The target is Clostridial hydrophobic W, from Pseudonocardiaceae.

Target sequence: MKLRKRMLAGMLAALPLIATPAVATAETTEAAVQANLDRLAAERAAVSPAAVRVCYAVHVADSGWLPGVCDGEEAGIPWQGKQIEAIRIAVAGTSGGVGVCYAPHLQDIGWVGESCNDNLAGTTGQSRRLEALRIRGLGTRLCYTAMGQGYEYQNVRCQNEEVGTVGQGRYMSGILIWVA

Starting binder: MKFLSFQGLSEDEANLAVEAIRLFPPPEEGGLSKEEVIAALEELKENATEDEQELVEEIIEIVEEWFEENQ

The predicted pose of the binder on its target:
Amino acid sequence: MKLRKRMLAGMLAALPLIATPAVATAETTEAAVQANLDRLAAERAAVSPAAVRVCYAVHVADSGWLPGVCDGEEAGIPWQGKQIEAIRIAVAGTSGGVGVCYAPHLQDIGWVGESCNDNLAGTTGQSRRLEALRIRGLGTRLCYTAMGQGYEYQNVRCQNEEVGTVGQGRYMSGILIWVA
Amino acid sequence: MKFLSFQGLSEDEANLAVEAIRLFPPPEEGGLSKEEVIAALEELKENATEDEQELVEEIIEIVEEWFEENQ
């Protein structure tokens, strides 16, 4: 079934009658973001229950939380120079052996301790850059890349290797994460 | 909108996909035209192994669909 074709047809039918700009902030509370990301990851895993899935959402300056993405999809608004301020990462695999932990490097603070399993890493509403990140899968191998202020997507990093920049005052603006 | 999944890629294929992403310019900031982006991707494909060329061909199709939808 072509989901793209159905979505387009549905939107066209709605636009002439009652189309309003989507309420861009309808899912902006931290609890709602966490629940939505956990739900997204569980849905992706249910389609392929033998495979581990990774999903993530970023908080972007002046935009708030963006919708979650998964499995190598781009998070952020990298081509508009918008800084990422926080991230949440979830893995789906309902055996007791999978998880994810990640540590951010933040403007004016430096490295902060790990957040795990869809917990917040970084800050929101404080205009504080996320500058670098380390991500490690538990019971799964995660790889990732990022781009940001003054640099393109870096070569692939995996399992607690640093992505982004440190000590340069540069924000991260785009990130991809996937299961290797 | 569909992205090429990185799942199932070898490490070499994943780095190639990253190289392709680096060649995709920001359209609003004086970015490359569709023709320039496709030309850069075709050059990347010509320098790739046979298996990697299939990956680049998929990326080219995604880029072409994106330009078609955003004209």

All structures and binding effects described here are computed predictions, not measurements.

## Trial 1: Arg22Leu

Arg22, in the binder's first helix, packs against the target's Tyr153 and hydrogen-bonds to its backbone and to Asn155. What does Arg22Leu do?

Result: The modelled interface deteriorates sharply, and no reliable pose emerges. Leucine's side chain cannot form hydrogen bonds, which probably matter here.

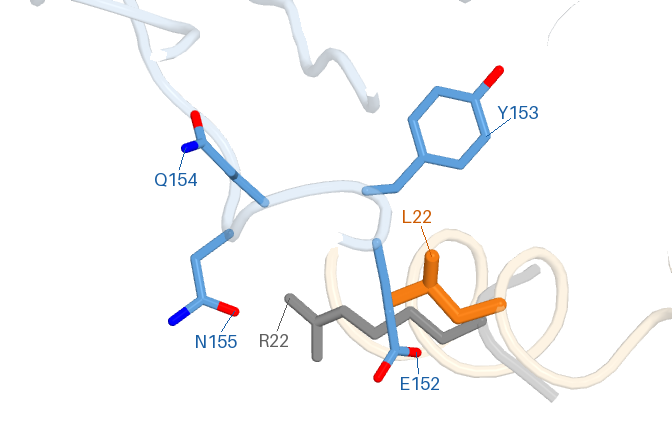
Arg22Leu near the target's Tyr153 and Asn155, with the old side chain gray, the new one orange and target residues blue. Dashes in these pictures mark polar contacts in a single prediction; a bond that most other predictions lack is treated as absent in the text.

## Trial 2: Glu29Gln/Glu65Arg

The binder's loop residue Glu29 grazes the target's Trp79, while Glu65, in its third helix, has no lasting contact. How does Glu29Gln/Glu65Arg fare?

Result: The modelled interface holds steady. The pose shifts and binder Asn15 gains packing on target Asn155, but both mutated residues remain peripheral.

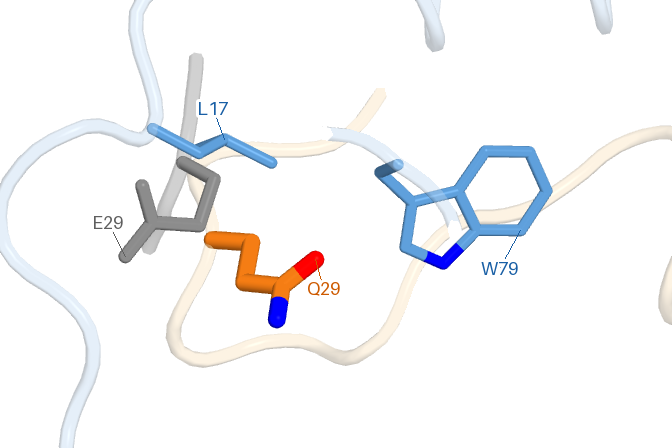
Glu29Gln with the target's Leu17 and Trp79.

## Trial 3: Phe3Met/Phe6Met

In the binder's opening loop, Phe3 brushes the target's Glu73, and Phe6 rests on its Gly72, Leu176 and Trp178. What follows from Phe3Met/Phe6Met?

Result: Little changes in the quality of the modelled interface. In a shifted pose, Met3 meets the target's Ala9, and Met6 its Met7 and Trp178. Methionine seems an adequate hydrophobic substitute.

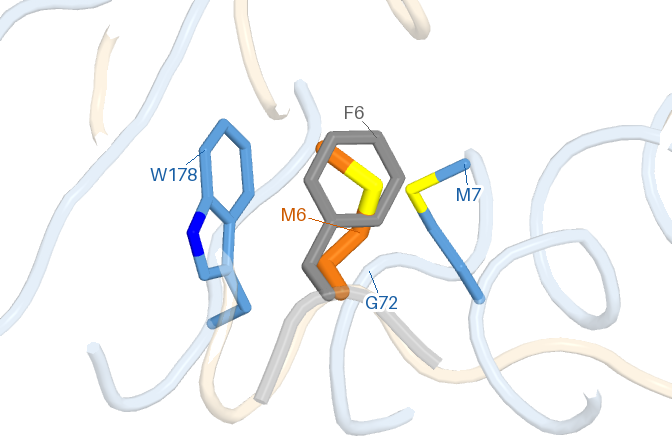
Phe6Met with the target's Met7, Gly72 and Trp178.

## Trial 4: Phe6Lys/Asn15Ser

Binder Phe6 covers that same nonpolar patch, and Asn15, in the first helix, packs on the target's Val156 and hydrogen-bonds to its backbone. What about Phe6Lys/Asn15Ser?

Result: The modelled interface deteriorates severely, leaving no dependable pose. Lysine brings charge to a greasy surface and serine may be too short to reach Val156; either could be responsible.

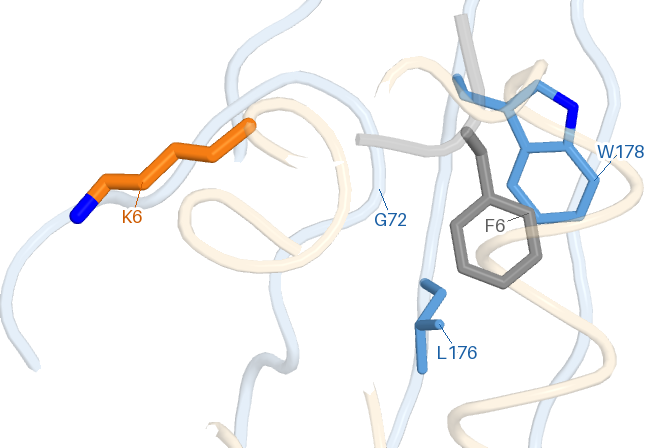
Phe6Lys with the target's Gly72, Leu176 and Trp178.

## Trial 5: Glu11Gln

Glu11, in the binder's first helix, only skims the target's Arg141. What happens when Glu11Gln removes its charge?

Result: The modelled interface is about as good as before. The pose moves, and Gln11 packs on the target's Val156 and hydrogen-bonds to its backbone, with no net gain.

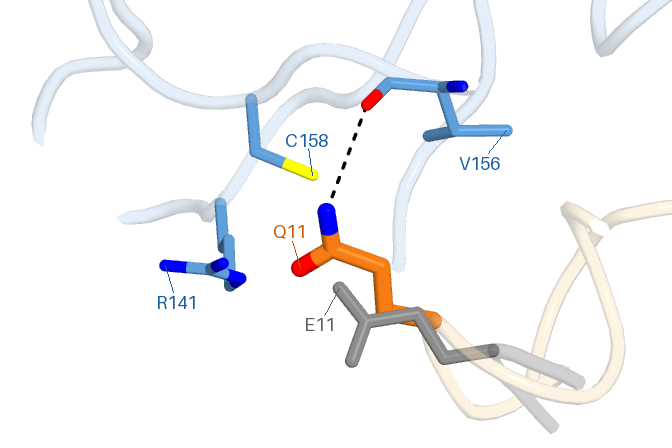
Glu11Gln with the target's Arg141, Val156 and Cys158.

## Trial 6: Glu69Gly

Glu69, in the binder's third helix, makes no sustained contact with the target. Does Glu69Gly make a difference?

Result: The modelled interface neither improves nor deteriorates appreciably. Gly69 also stays clear, although the pose shifts and binder Gln7 loses its hydrogen bond to the backbone of target Val52.

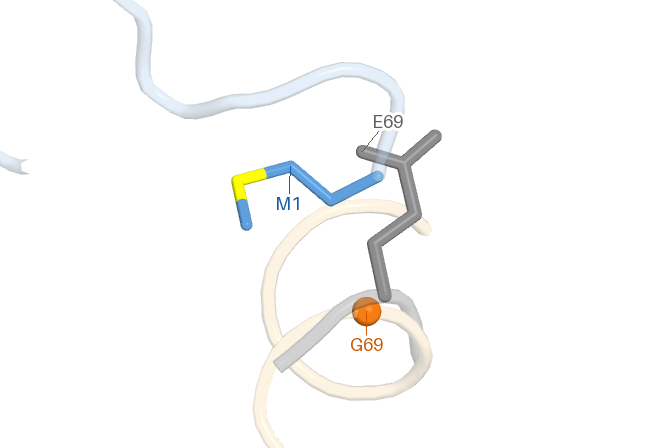
Glu69Gly with the target's Met1.

## Trial 7: Glu29Asp

Binder Glu29 lies at the fringe of the target's Trp79. What comes of Glu29Asp, which shortens it and keeps the charge?

Result: The modelled interface stays level. In a shifted pose, Asp29 has no persistent contact, but there was probably little to lose.

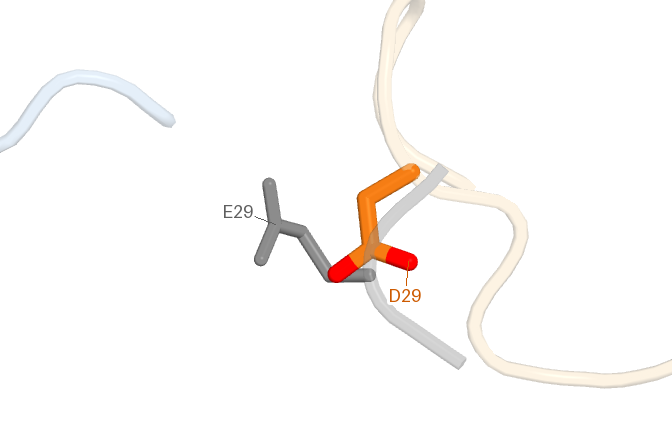
Glu29Asp, with no target residue close enough to draw.

## Trial 8: Glu29His

Suppose binder Glu29, with its faint touch on target Trp79, becomes an aromatic ring. How does Glu29His compare?

Result: The modelled interface improves, and this variant becomes the current lead. The pose shifts, yet His29 has no stable contact, so the contacts do not explain the gain.

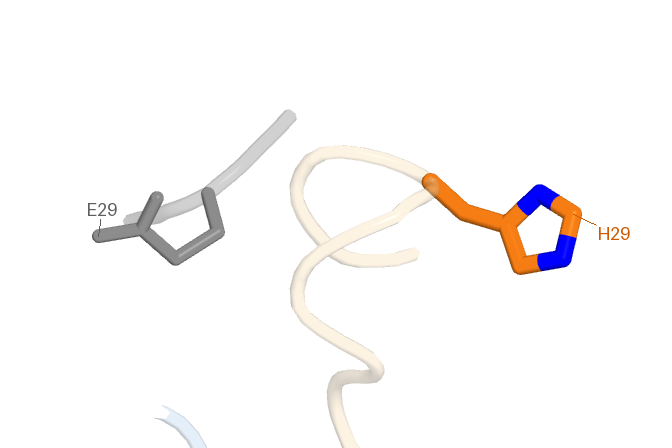
Glu29His, with no target residue near enough to show.

## Trial 9: Asn15Gln/Pro25Val

Binder Asn15 engages the target's Val156 through packing and a backbone hydrogen bond, and loop residue Pro25 hardly reaches its Trp79. What does Asn15Gln/Pro25Val bring?

Result: The modelled interface improves greatly, and both mutations join His29 in the current lead. Gln15 keeps the Val156 contacts and adds packing and a hydrogen bond with target Asn155, while Val25 packs on Trp79.

As the pose shifts, binder Val18 trades target Tyr153 for Val156, and binder Phe6 and Ala14 regain packing on target Gly72 and Trp178, respectively. The longer amide and the branched hydrophobic side chain may both help, but their shares cannot be separated.

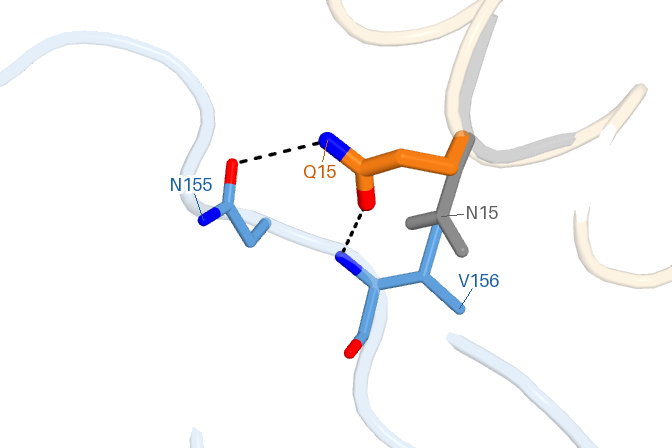
Asn15Gln with the target's Asn155 and Val156.

## Trial 10: Phe6Glu/Gln7Glu

In the current lead, Phe6 sits on the target's Gly72, Leu176 and Trp178, and Gln7 lightly touches several target residues, including Val52, Arg53 and Asp71. How is Phe6Glu/Gln7Glu received?

Result: A large deterioration of the modelled interface follows. Glu6 has no lasting contact, and Glu7 packs on target Met1 and hydrogen-bonds to its backbone. The displaced binder also picks up the target's Met7, Met11 and Leu15. Losing hydrophobic cover at position 6 is a plausible cause, though neither mutation is tested alone.

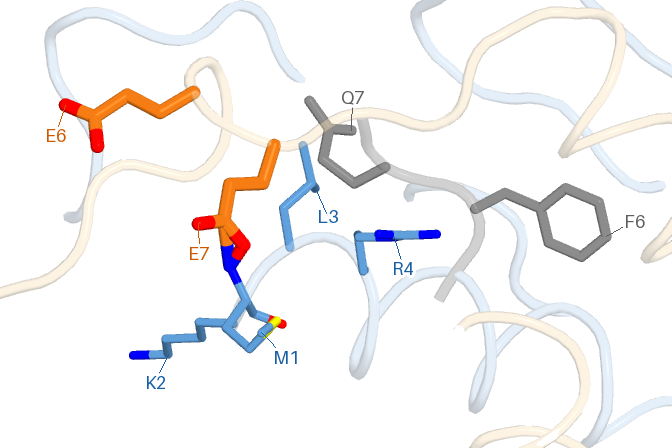
Phe6Glu/Gln7Glu with the target's Met1, Lys2, Leu3 and Arg4.

## Trial 11: Phe6Leu

What if binder Phe6, lying against the target's Gly72, Leu176 and Trp178, exchanges its ring for an aliphatic branch through Phe6Leu?

Result: The modelled interface is essentially unchanged in quality. Leu6 keeps Gly72 and Trp178 but lets go of Leu176. Binder Gly8 gains a backbone hydrogen bond with target Val179, and binder Glu11 packs on target Cys158. Hydrophobicity appears to matter more here than aromaticity.

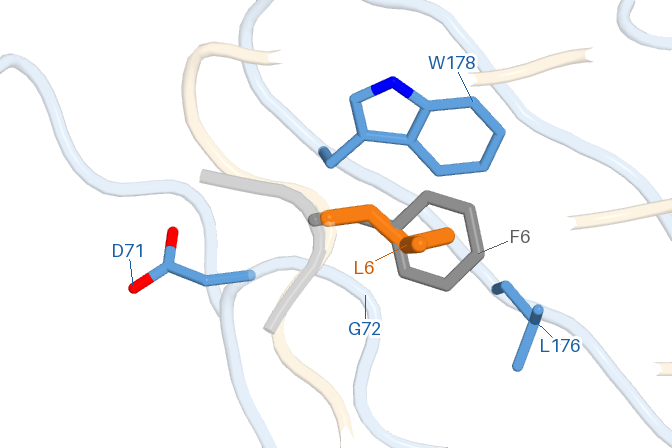
Phe6Leu with the target's Asp71, Gly72, Leu176 and Trp178.

## Trial 12: Glu11Asp/His29Asn

In the current lead, Glu11 forms a salt bridge with the target's Arg141, and His29 now packs on its Trp79 and hydrogen-bonds to that residue's backbone. Where does Glu11Asp/His29Asn take the design?

Result: The modelled interface improves, and both mutations enter the current lead. Asp11 keeps the salt bridge, and Asn29 keeps the packing without the hydrogen bond. Binder Gln7 recovers its bond to the backbone of target Val52, while binder Glu58 leaves target Arg4. The shorter side chains may seat the binder better, but neither can be credited alone.

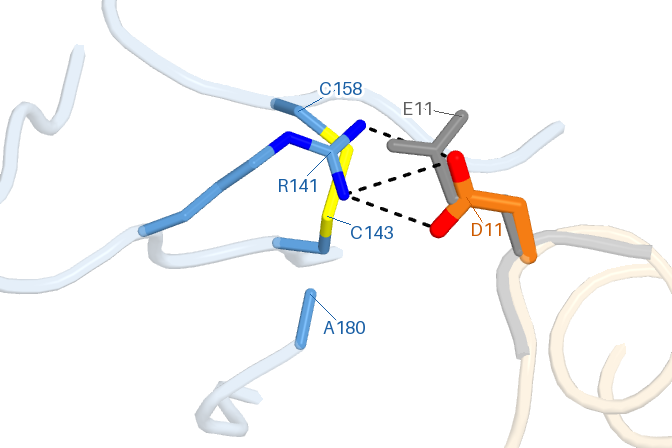
Glu11Asp with the target's Arg141, Cys143, Cys158 and Ala180.

## Trial 13: Gln7Trp/Val25Ser

Binder Gln7 hydrogen-bonds to the backbone of target Val52, and binder Val25 leans on target Trp79. What is the effect of Gln7Trp/Val25Ser?

Result: The modelled interface deteriorates markedly. Trp7 keeps the hydrogen bond and packs on the target's Ala51, Arg53 and Asp71, while Ser25 hydrogen-bonds to its Glu152. The pose shifts, and binder Phe24 and Pro27 take over Trp79 from residues 25 and 29. Binder Arg22 loses its salt bridge with Glu152 and its packing on target Tyr153, which may outweigh the new contacts. Either mutation could drive the rearrangement.

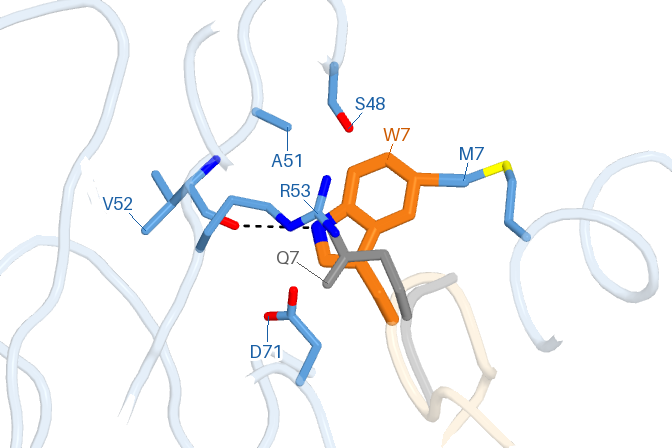
Gln7Trp with the target's Ala51, Val52, Arg53 and Asp71.

## Trial 14: Ile21Arg

Ile21, in the binder's first helix, packs against the target's Tyr153. How does a positive charge fare there, in Ile21Arg?

Result: The modelled interface remains comparable. Arg21 still packs on Tyr153, probably through its long carbon chain, and adds a salt bridge with target Glu74. Binder Phe6 loses target Leu176, perhaps offsetting that addition.

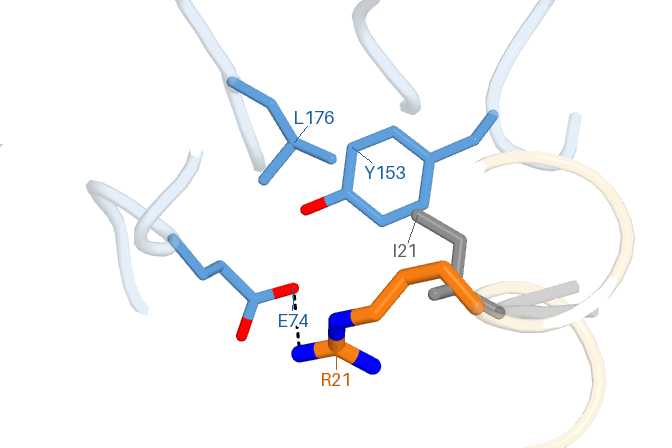
Ile21Arg with the target's Glu74, Tyr153 and Leu176.

## Trial 15: Val18Tyr

Val18, midway along the binder's first helix, contacts the target's Thr145 and Val156. What does the larger side chain of Val18Tyr do?

Result: The modelled interface deteriorates so far that no credible pose is found. A space that suits valine is probably too tight for tyrosine's ring.

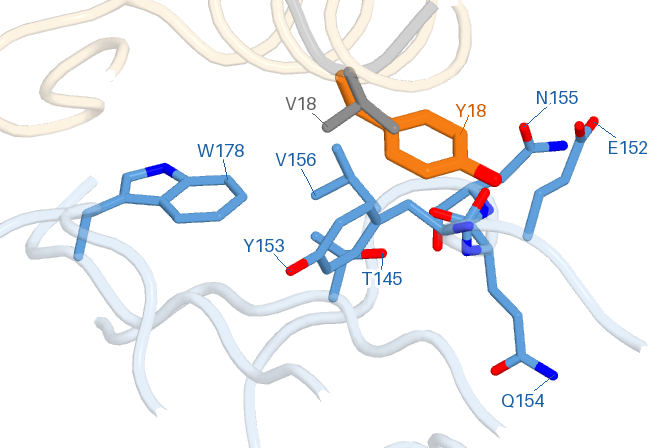
Val18Tyr with the target's Thr145, Tyr153, Val156 and Trp178.

## Trial 16: Ala14Leu

One helical turn earlier, binder Ala14 touches the target's Trp178. What happens when Ala14Leu adds hydrophobic bulk?

Result: Deterioration of the modelled interface is severe, with no trustworthy pose. Alanine's methyl group likely lets the helix lie close to Trp178, whereas leucine would push it away.

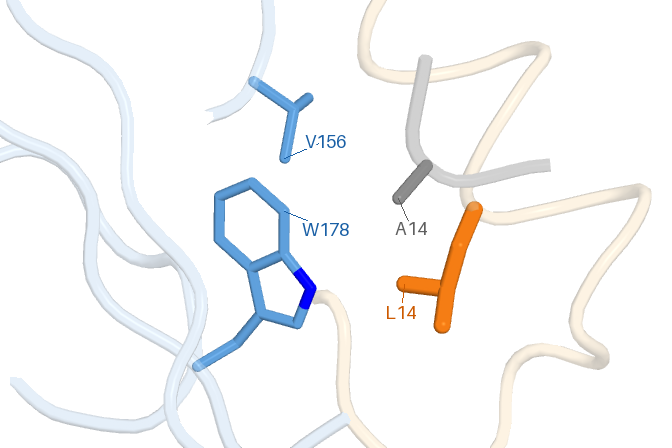
Ala14Leu with the target's Val156 and Trp178.

## Trial 17: Phe6Met/Ile21Arg

Binder Phe6 packs on the target's Gly72, Leu176 and Trp178 and shares a backbone hydrogen bond with its Asp71. Binder Ile21 rests on target Tyr153. How does Phe6Met/Ile21Arg perform?

Result: The modelled interface roughly matches that of the current lead. Met6 retains only Gly72 and Trp178, while Arg21 keeps Tyr153 and pairs with target Glu74. Binder Gly8 gains a backbone hydrogen bond with target Val179. Gains and losses seem to balance.

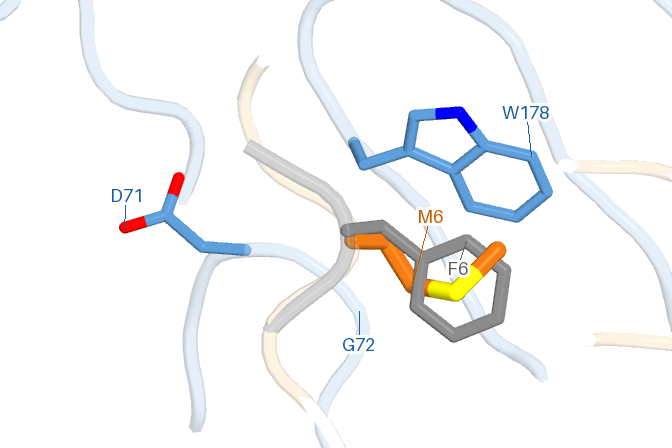
Phe6Met with the target's Asp71, Gly72 and Trp178.

## Trial 18: Ala20Phe

Ala20, in the binder's first helix, has no regular contact with the target. What does Ala20Phe change?

Result: The modelled interface deteriorates substantially. In a shifted pose, the binder's Phe20, Leu16 and Leu55 pack on the target's Met11, Met7 and Leu8, respectively. Binder Gln7 loses its hydrogen bond to target Val52, and binder Arg22 its salt bridge and packing with target Glu152. The added ring may favor a competing arrangement against the target's hydrophobic N-terminal stretch.

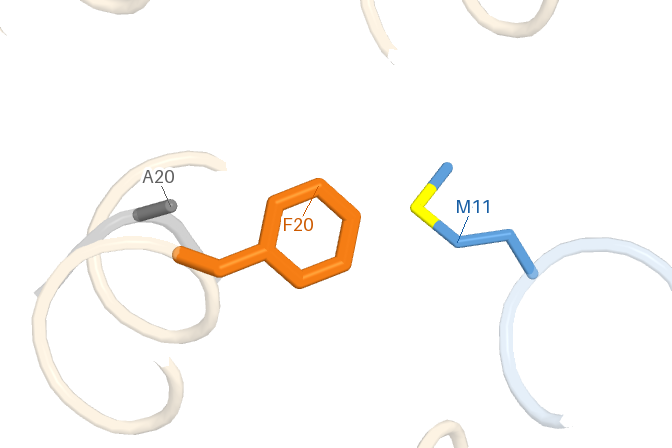
Ala20Phe with the target's Met11.

## What this target wants

The best design overall comes from trial 12 and carries Glu11Asp/Asn15Gln/Pro25Val/Glu29Asn. Its modelled interface is confidently predicted and greatly improved over the starting one.

Final binder: MKFLSFQGLSDDEAQLAVEAIRLFVPPENGGLSKEEVIAALEELKENATEDEQELVEEIIEIVEEWFEENQ

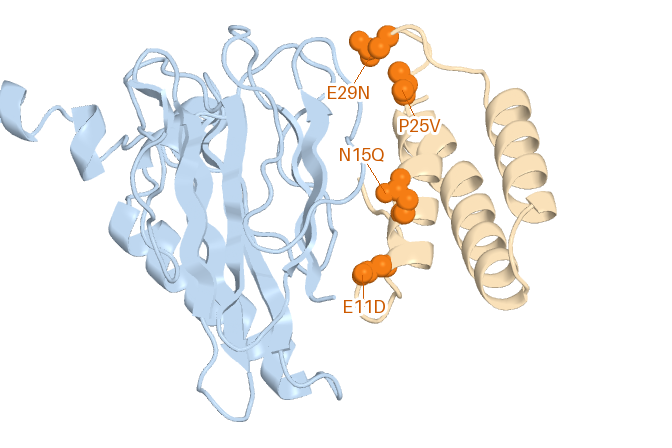
The final complex, with the target pale blue, the binder pale orange and side chains that differ from the start as orange spheres.

The predictions favor a closely fitted first helix, with small Ala14 against the target's Trp178 and compact Val18 against its Thr145 and Val156. Polar binder residues surround this pair: Asp11 pairs with target Arg141, Gln15 hydrogen-bonds to target Asn155 and the Val156 backbone, and Arg22 engages target Glu152, Tyr153 and Asn155. Binder position 21 accepts isoleucine or arginine against Tyr153.

In the flanking loops, the predictions favor phenylalanine, leucine or methionine at binder position 6, facing the target's Trp178, and retain Gln7 beside its Val52. The binder's Val25, Pro26 and Asn29 gather on target Trp79.

The predictions disfavor extra bulk at binder positions 14, 18 and 20, and leucine in place of Arg22. Charge at position 6 and the Gln7Trp/Val25Ser pair also look best avoided, though that evidence comes only from combined mutations. New contacts alone do not ensure stronger predicted binding, especially when they come at the expense of the established site.